# Shaping a nanobody against a DUF192 protein

The starting design is a nanobody (VHH) that settles into no reliable position on its target, a DUF192 domain-containing protein from Pseudoalteromonas. All structures and binding effects here are computed, and none has been tested experimentally.

Target sequence: MTCSVFNHQLKTTAGHTVCNLFIANTWWLRLRGLLGRTLSENDGLLITPCNSVHMLGMRYAIDVIYLNKQNTIIKIVKNLRPWQFSACGKACKVIELSIKNGNTKTLKVGDNLIIE

Starting nanobody: QVQLQESGGGLVQAGGSLRLSCAASGNTDGIFFMGWYRQAPGKEREFVAGILLGTPYYADSVKGRFTISRDNAKNTVYLQMNSLKPEDTAVYYCAAVKIYSGHMYWGQGTQVTVSS

A model of the two together, with the target as the first chain:
């Protein structure tokens, strides 16, 4: 039996699915659970509260989307490589995605996302 | 709640050596990462070397030339930089991260200039 912990969805306001989503409440759950793991092409990690990403010990690059409290995109970082860092001081949520996820190409700062 | 103080930067001819130090003070319990990033004018800050959970890691561009070490009793990391090249010219920043925190602490930076 496959039981995915990615049981939420990230969608555009037009209803297009961006990824299956796992919601982590703290960065330490991310650290404990994700170091040494690869996100599947269609899976994403939402970290909240969070306004920064440090790629300490990661083996893969990721794409990062920063959201405010209204789930508006306020910063997008593509291809954040191992050992790099990124921050967005006004963000309260961070979405981490595979760089192979093709559903992000049309997303831009100012777009709203839906978490279901 | 963590302060980082770098020292040891300066001007050196190509092929020369420098040793950087970074002392951590304040509430230093739980630091699991200490390391060095650098930023050349007009470029993004990039990883140089770090100690994560006791294991040293190096950017490819400095492997074999730079050595990182840590004195846990003094909460100090050292970066021995040998065989310096003009492309190593940058401001070098110390960074630290504590367990259970997503916050990355930064020093003020120390200038390293390598002349040909």
């Amino acid at each position: 039996m496959t039981c995915s912990v990615f049981n939420h969805q990230l969608k555009t306001t037009a209803g297009h699915t961006v990824c299956n989503l796992f919601i982590a409440n703290t960065w330490w759950l991310r650290l404990r659970g994700l170091l040494g793991r690869t996100l599947s092409e269609n899976d994403g990690l939402l970290i909240t509260p969070c306004n920064s990403v440090h790629m300490l010990g990661m083996r893969y690059a990721i794409d990062v989307i920063y959201l405010n409290k209204q789930n508006t995109i306020i910063k997008i970082v593509k291809n954040l490589r191992p050992w790099q860092f990124s921050a967005c001081g006004k963000a309260c949520k961070v979405i981490e995605l595979s760089i192979k996820n093709g559903n992000t190409k049309t997303l831009k700062v100012g777009d709203n996302l839906i978490i279901e | 709640q963590v302060q980082l103080q770098e020292s040891g930067g300066g001007l050196v001819q190509a092929g020369g050596s420098l040793r950087l130090s970074c002392a951590a003070s304040g509430n230093t319990d739980g630091i699991f990462f200490m390391g060095w990033y650098r930023q050349a004018p007009g470029k993004e800050r990039e990883f140089v070397a770090g100690i994560l959970l006791g294991t040293p890691y190096y950017a490819d561009s400095v492997k074999g030339r730079f050595t990182i070490s840590r004195d846990n009793a003094k909460n100090t990391v050292y970066l021995q930089m040998n065989s310096l090249k003009p492309e190593d010219t940058a401001v070098y920043y110390c960074a630290a991260v504590k367990i259970y925190s997503g916050h990355m602490y930064w020093g003020q930076g120390t200038q390293v200039t390598v002349s040909s």

Residues are numbered sequentially along each chain, without an antibody numbering scheme. Every swap is in the nanobody, and each variant is built on and compared with the best design so far.

## 1. L52F/Y57V/S101K

Q: What does L52F/Y57V/S101K do across CDR2 and CDR3?

A: It ranks about level with the start, which stays the best design so far. A pose does emerge: F52 lies against target L56, G57 and W83, V57 meets W83, and K101 finds no lasting partner. These contacts bring no clear predicted gain.

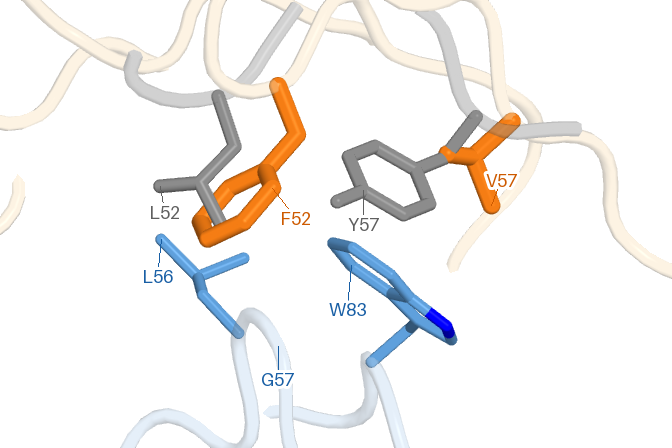
L52F/Y57V near target L56, G57 and W83, with old side chains gray, new ones orange and target residues blue. Dashes in these pictures mark polar contacts in a single prediction; the text counts only contacts that most of the models share.

## 2. Y100D

Q: How does Y100D, an acid replacing a CDR3 aromatic, fare?

A: It is predicted to be harmless but no help, and is set aside. The nanobody's placement remains uncertain, so there are no contacts to interpret.

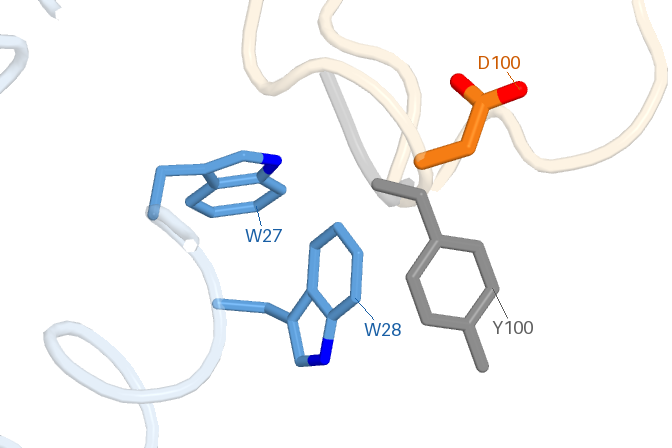
Y100D with target W27 and W28.

## 3. Y57M

Q: What follows from Y57M in CDR2?

A: The ranking hardly moves, and the start is retained. Flexible methionine leaves the pose as unsettled as tyrosine does.

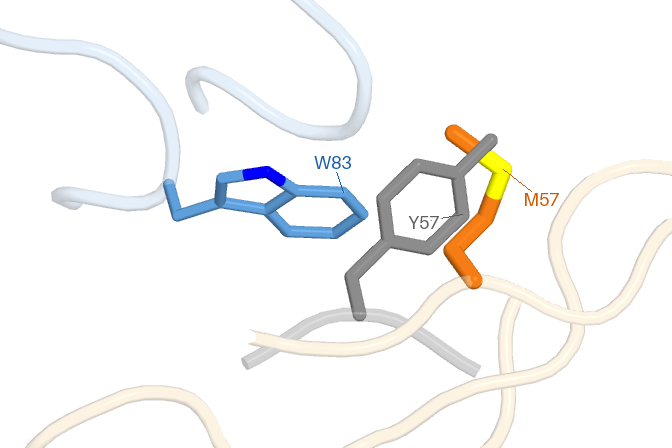
Y57M with target W83.

## 4. F33G

Q: What happens when F33G removes a CDR1 side chain?

A: The variant ranks lower and is dropped. Losing the ring may cost useful hydrophobic surface, though neither design has a dependable pose to show it.

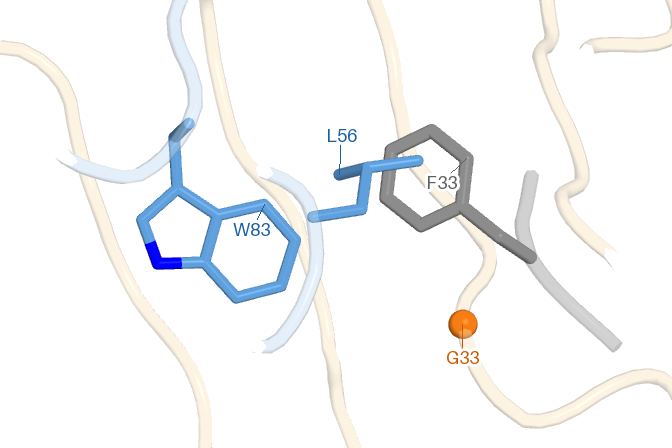
F33G with target L56 and W83.

## 5. F33I/L52I/G102L

Q: How does F33I/L52I/G102L, one aliphatic swap in each CDR, compare?

A: It is predicted to be harmful, so the start stands. No clear docking position appears, and the loss cannot be assigned to any one swap.

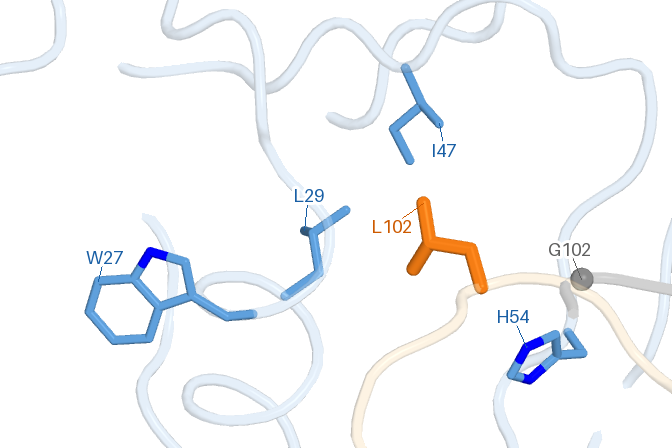
G102L with target W27, L29, I47 and H54.

## 6. I99R/Y100T/G102N

Q: What comes of the polar CDR3 swaps I99R/Y100T/G102N?

A: The modelled interaction gets much stronger, and this becomes the best design so far. The nanobody now takes a defined pose. N102 rests against target C50 and hydrogen-bonds through its own backbone to S52, on a target strand. R99 grazes target W27, while T100 has no consistent contact. N102 is a plausible anchor, but the credit belongs to the three swaps together.

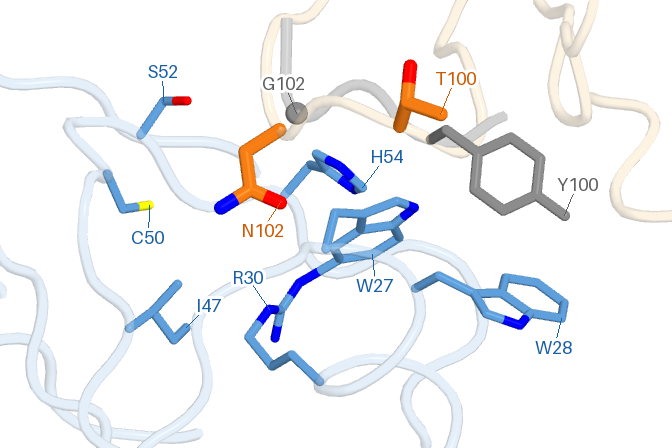
Y100T/G102N with target W27, R30, C50 and S52.

## 7. F32T

Q: What is the effect of F32T in CDR1?

A: Predicted binding is about the same, and F32 stays. Threonine gives up the ring's packing on target L31 and L56. Meanwhile, R99 settles against target R30 and the T100 backbone bonds to target T26, which may compensate.

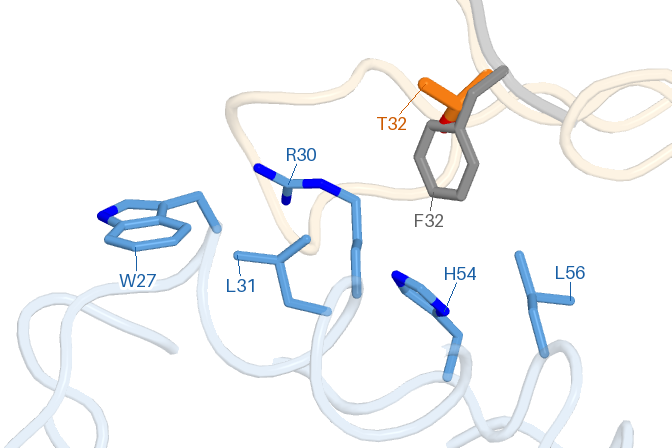
F32T with target R30, L31 and L56.

## 8. F32V

Q: And F32V, which puts a small hydrophobe there?

A: This swap is predicted to be tolerated, without earning a place. Valine touches target W27 instead of L31 and L56. Both replacements suggest that the ring at 32 is dispensable.

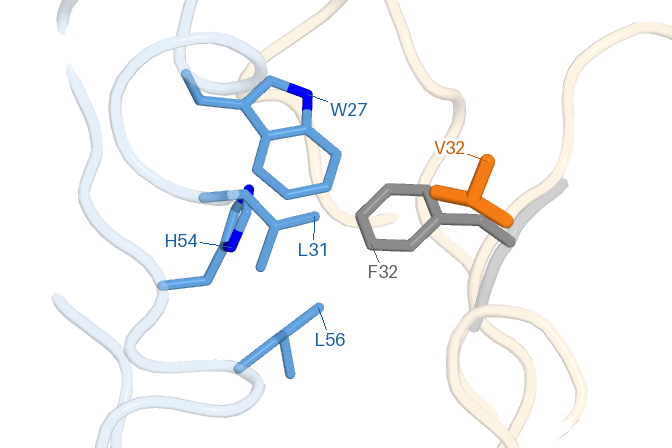
F32V with target W27, L31 and L56.

## 9. Y57R

Q: How does a positive charge in CDR2, Y57R, perform?

A: It ranks alongside the best design so far, which keeps Y57. Arginine lies on target W83 as tyrosine does, and its long chain and flat tip probably offer a comparable surface.

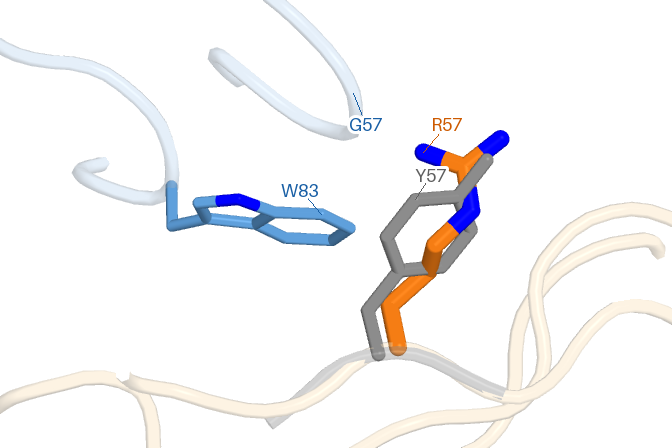
Y57R with target G57 and W83.

## 10. M104P

Q: What does M104P do near the end of CDR3?

A: The variant is predicted to bind more tightly and is carried forward. Methionine touches target L56 and F85, whereas proline keeps only F85. Elsewhere, nanobody Y37 gains packing on target W83, and V97 on F85. N102 trades its backbone hydrogen bond to target S52 for one through its side chain. Proline restricts the backbone, so it may hold the loop in a shape that seats its neighbors better.

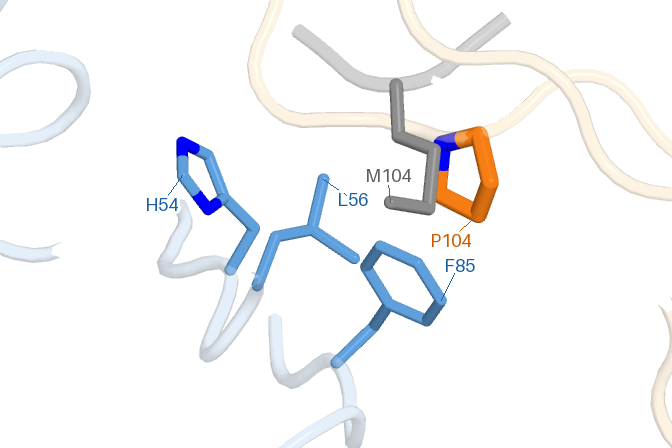
M104P with target H54, L56 and F85.

## 11. R99K

Q: How does R99K, which preserves a CDR3 charge, compare?

A: The modelled interaction is essentially unchanged, so R99 remains. Arginine only brushes target R30, while K99 reaches it with a backbone hydrogen bond. That extra bond makes no evident difference.

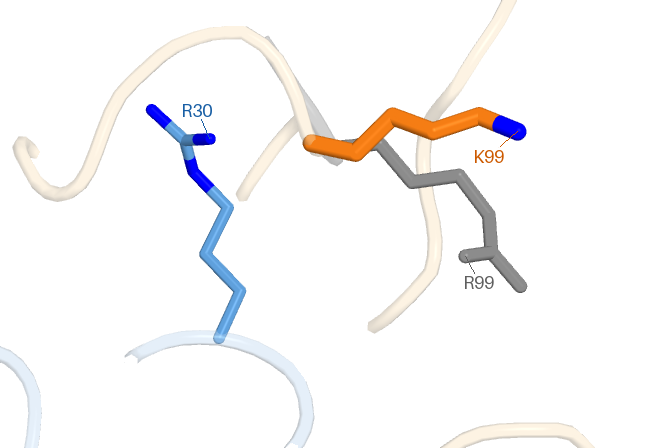
R99K with target R30.

## 12. F33L

Q: What happens with F33L, an aliphatic replacement for the CDR1 ring?

A: It is predicted to be very damaging and is discarded. F33 spans target L56 and W83, but leucine keeps only L56. A broad, flat ring seems better suited to reaching both the leucine and the tryptophan.

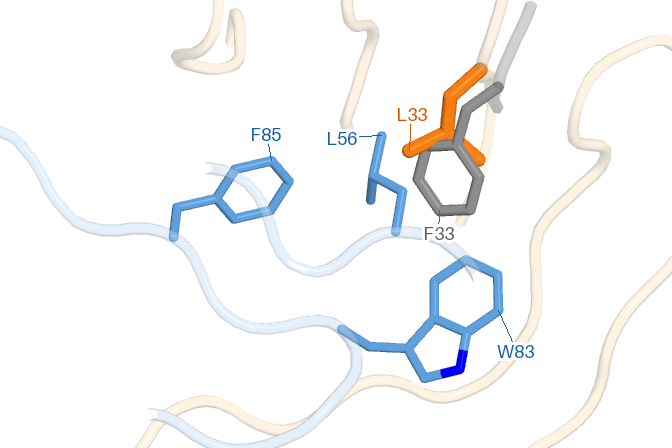
F33L with target L56, W83 and F85.

## 13. F33I

Q: What about isoleucine at the same position, F33I?

A: The design ranks far lower, and F33 is kept. The packing on target L56 and W83 gives way to an uncertain pose altogether. Hydrophobic character alone is apparently insufficient here.

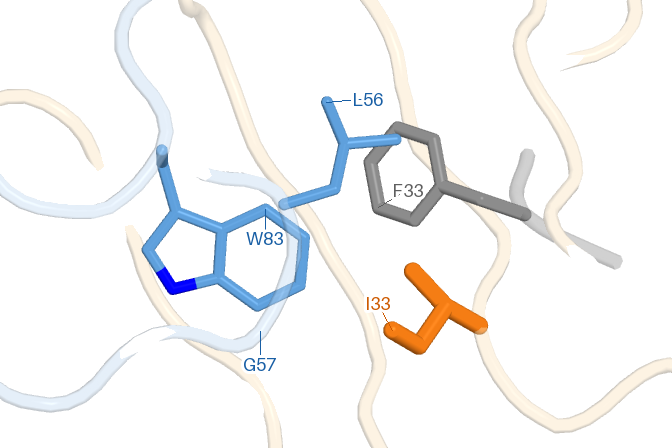
F33I with target L56, G57 and W83.

## 14. F33A

Q: How does trimming that side chain to a methyl group, F33A, turn out?

A: Predicted binding is weaker, so this swap is also dropped. Alanine only skims target L56 and W83, consistent with a need for the ring. The contacts do not explain why it costs less than leucine or isoleucine.

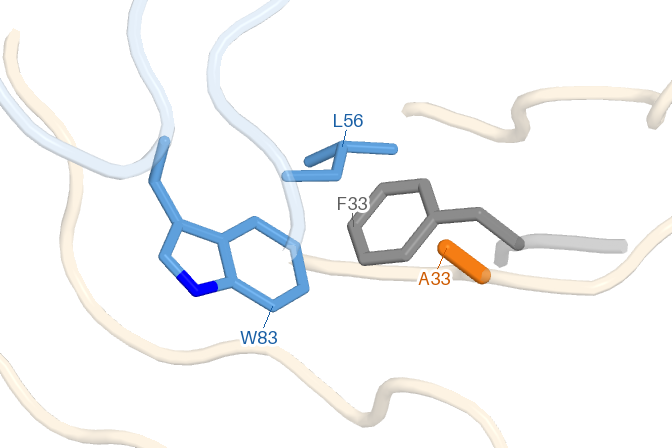
F33A with target L56 and W83.

## 15. F33I/R99V/H103A

Q: What results from F33I/R99V/H103A, spanning CDR1 and CDR3?

A: The modelled interaction gets much weaker, and the variant is rejected. With no reliable pose, F33's packing, R99's light touch on target R30 and H103's contact with target S52 can no longer be traced. F33I does this alone, so little can be concluded about the other swaps.

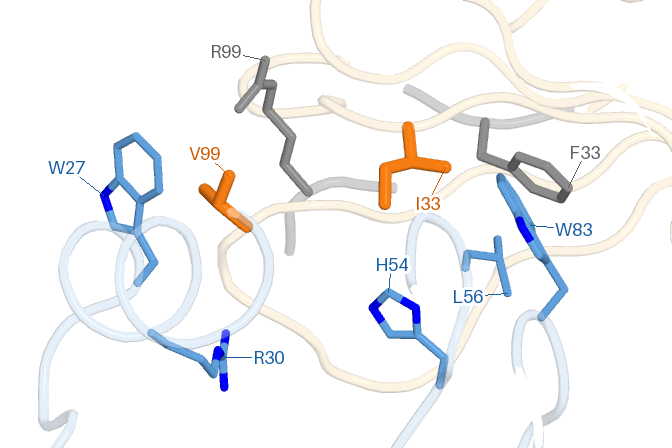
F33I/R99V with target R30, L56 and W83.

## 16. F33I/Y57M/H103S

Q: How does F33I/Y57M/H103S fare across the three CDRs?

A: It ranks far below the best design so far, which stands. The original residues contact target L56, W83 and S52, but the variant cannot be placed with confidence. F33I could again account for the loss, masking any effect of its companions.

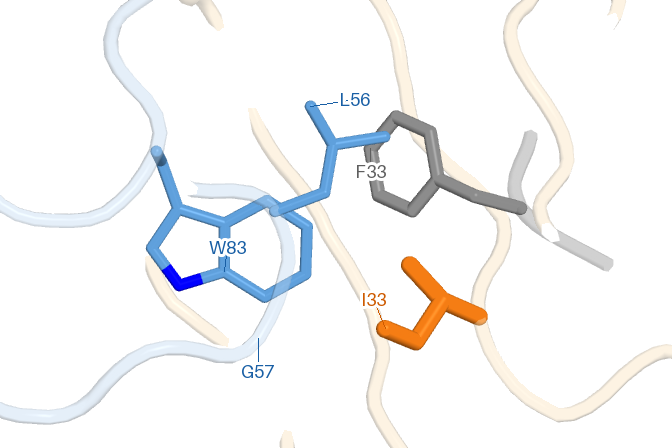
F33I with target L56, G57 and W83.

## 17. Y57N

Q: What does a short amide in CDR2, Y57N, change?

A: The swap is predicted to be harmless, with no benefit, and Y57 stays. Asparagine still meets target W83. This contact appears to accept quite different side chains, unlike the one from position 33.

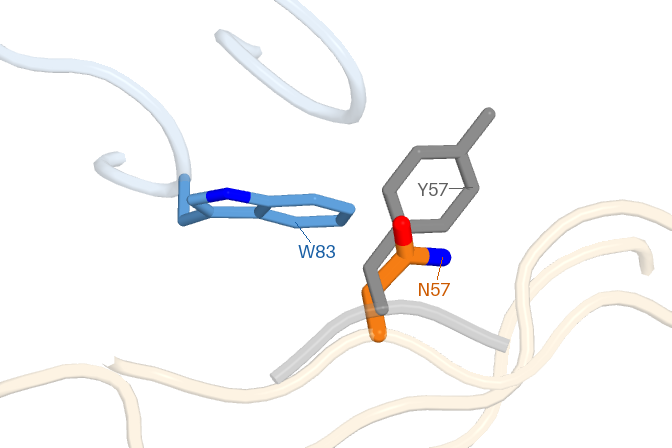
Y57N with target W83.

## 18. F33L/T100A/N102L

Q: What is the outcome of F33L/T100A/N102L in CDR1 and CDR3?

A: The variant is predicted to bind far more weakly and is not kept. L33 holds target L56 but loses W83, and A100 lacks the backbone bond that T100 now makes to target R30. N102 hydrogen-bonds to both the backbone and side chain of target S52 and packs along S52, V53 and H54. Leucine's side chain cannot form such bonds and rests on target N51 instead. Since F33L is very damaging alone, the cost of these CDR3 losses is unknown.

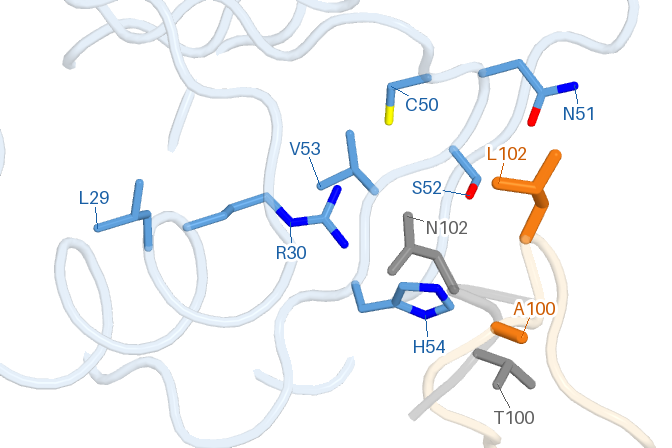
T100A/N102L with target R30, N51, S52, V53 and H54.

## 19. H103L

Q: What does H103L do in CDR3?

A: It is predicted to be advantageous and is adopted. Histidine packs on target S52, while leucine keeps that contact and adds A87. Its nonpolar branches probably fit better against the small side chains on these strands.

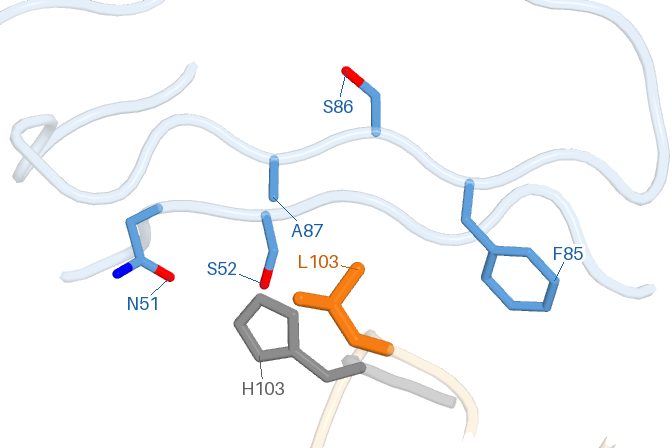
H103L with target S52, F85 and A87.

## The resulting design

The overall best carries I99R/Y100T/G102N/H103L/M104P, all in CDR3. It ranks far above the start, and its predicted interface is moderately confident.

Final nanobody: QVQLQESGGGLVQAGGSLRLSCAASGNTDGIFFMGWYRQAPGKEREFVAGILLGTPYYADSVKGRFTISRDNAKNTVYLQMNSLKPEDTAVYYCAAVKRTSNLPYWGQGTQVTVSS

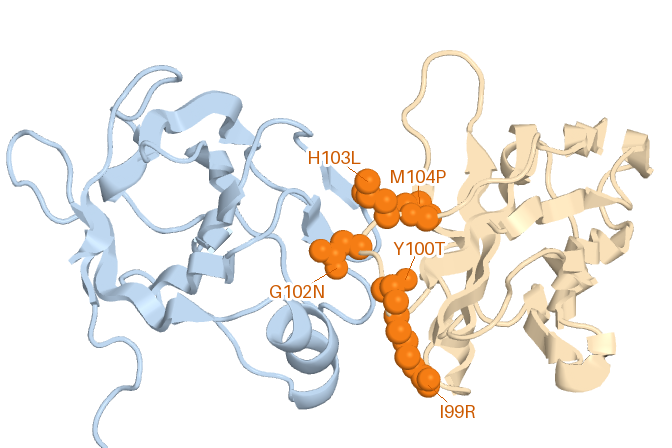
The whole final complex, with the target pale blue, the nanobody pale orange and side chains that differ from the start as orange spheres.

## What this target wants

The predictions favor broad coverage of the hydrophobic patch formed by target L56, W83 and F85. Nanobody F33 and L52 each bridge L56 and W83, and V97 bridges L56 and F85. Framework residues contribute too: F47 lies on W83, W106 lies on F85, and Y37 packs on both while hydrogen-bonding to the W83 backbone. Nearby, nanobody L53 meets helical target L34.

Along the target strands, the models favor leucine at nanobody position 103 to reach S52 and A87, and proline at 104 against F85. Asparagine at 102 supplies hydrogen bonds to S52, although no variant isolates its value. Positions 32 and 57 look permissive, and 99 accepts arginine or lysine.

Above all, the predictions favor keeping phenylalanine at 33. Avoid small or aliphatic replacements there, since glycine, alanine, leucine and isoleucine all weaken predicted binding.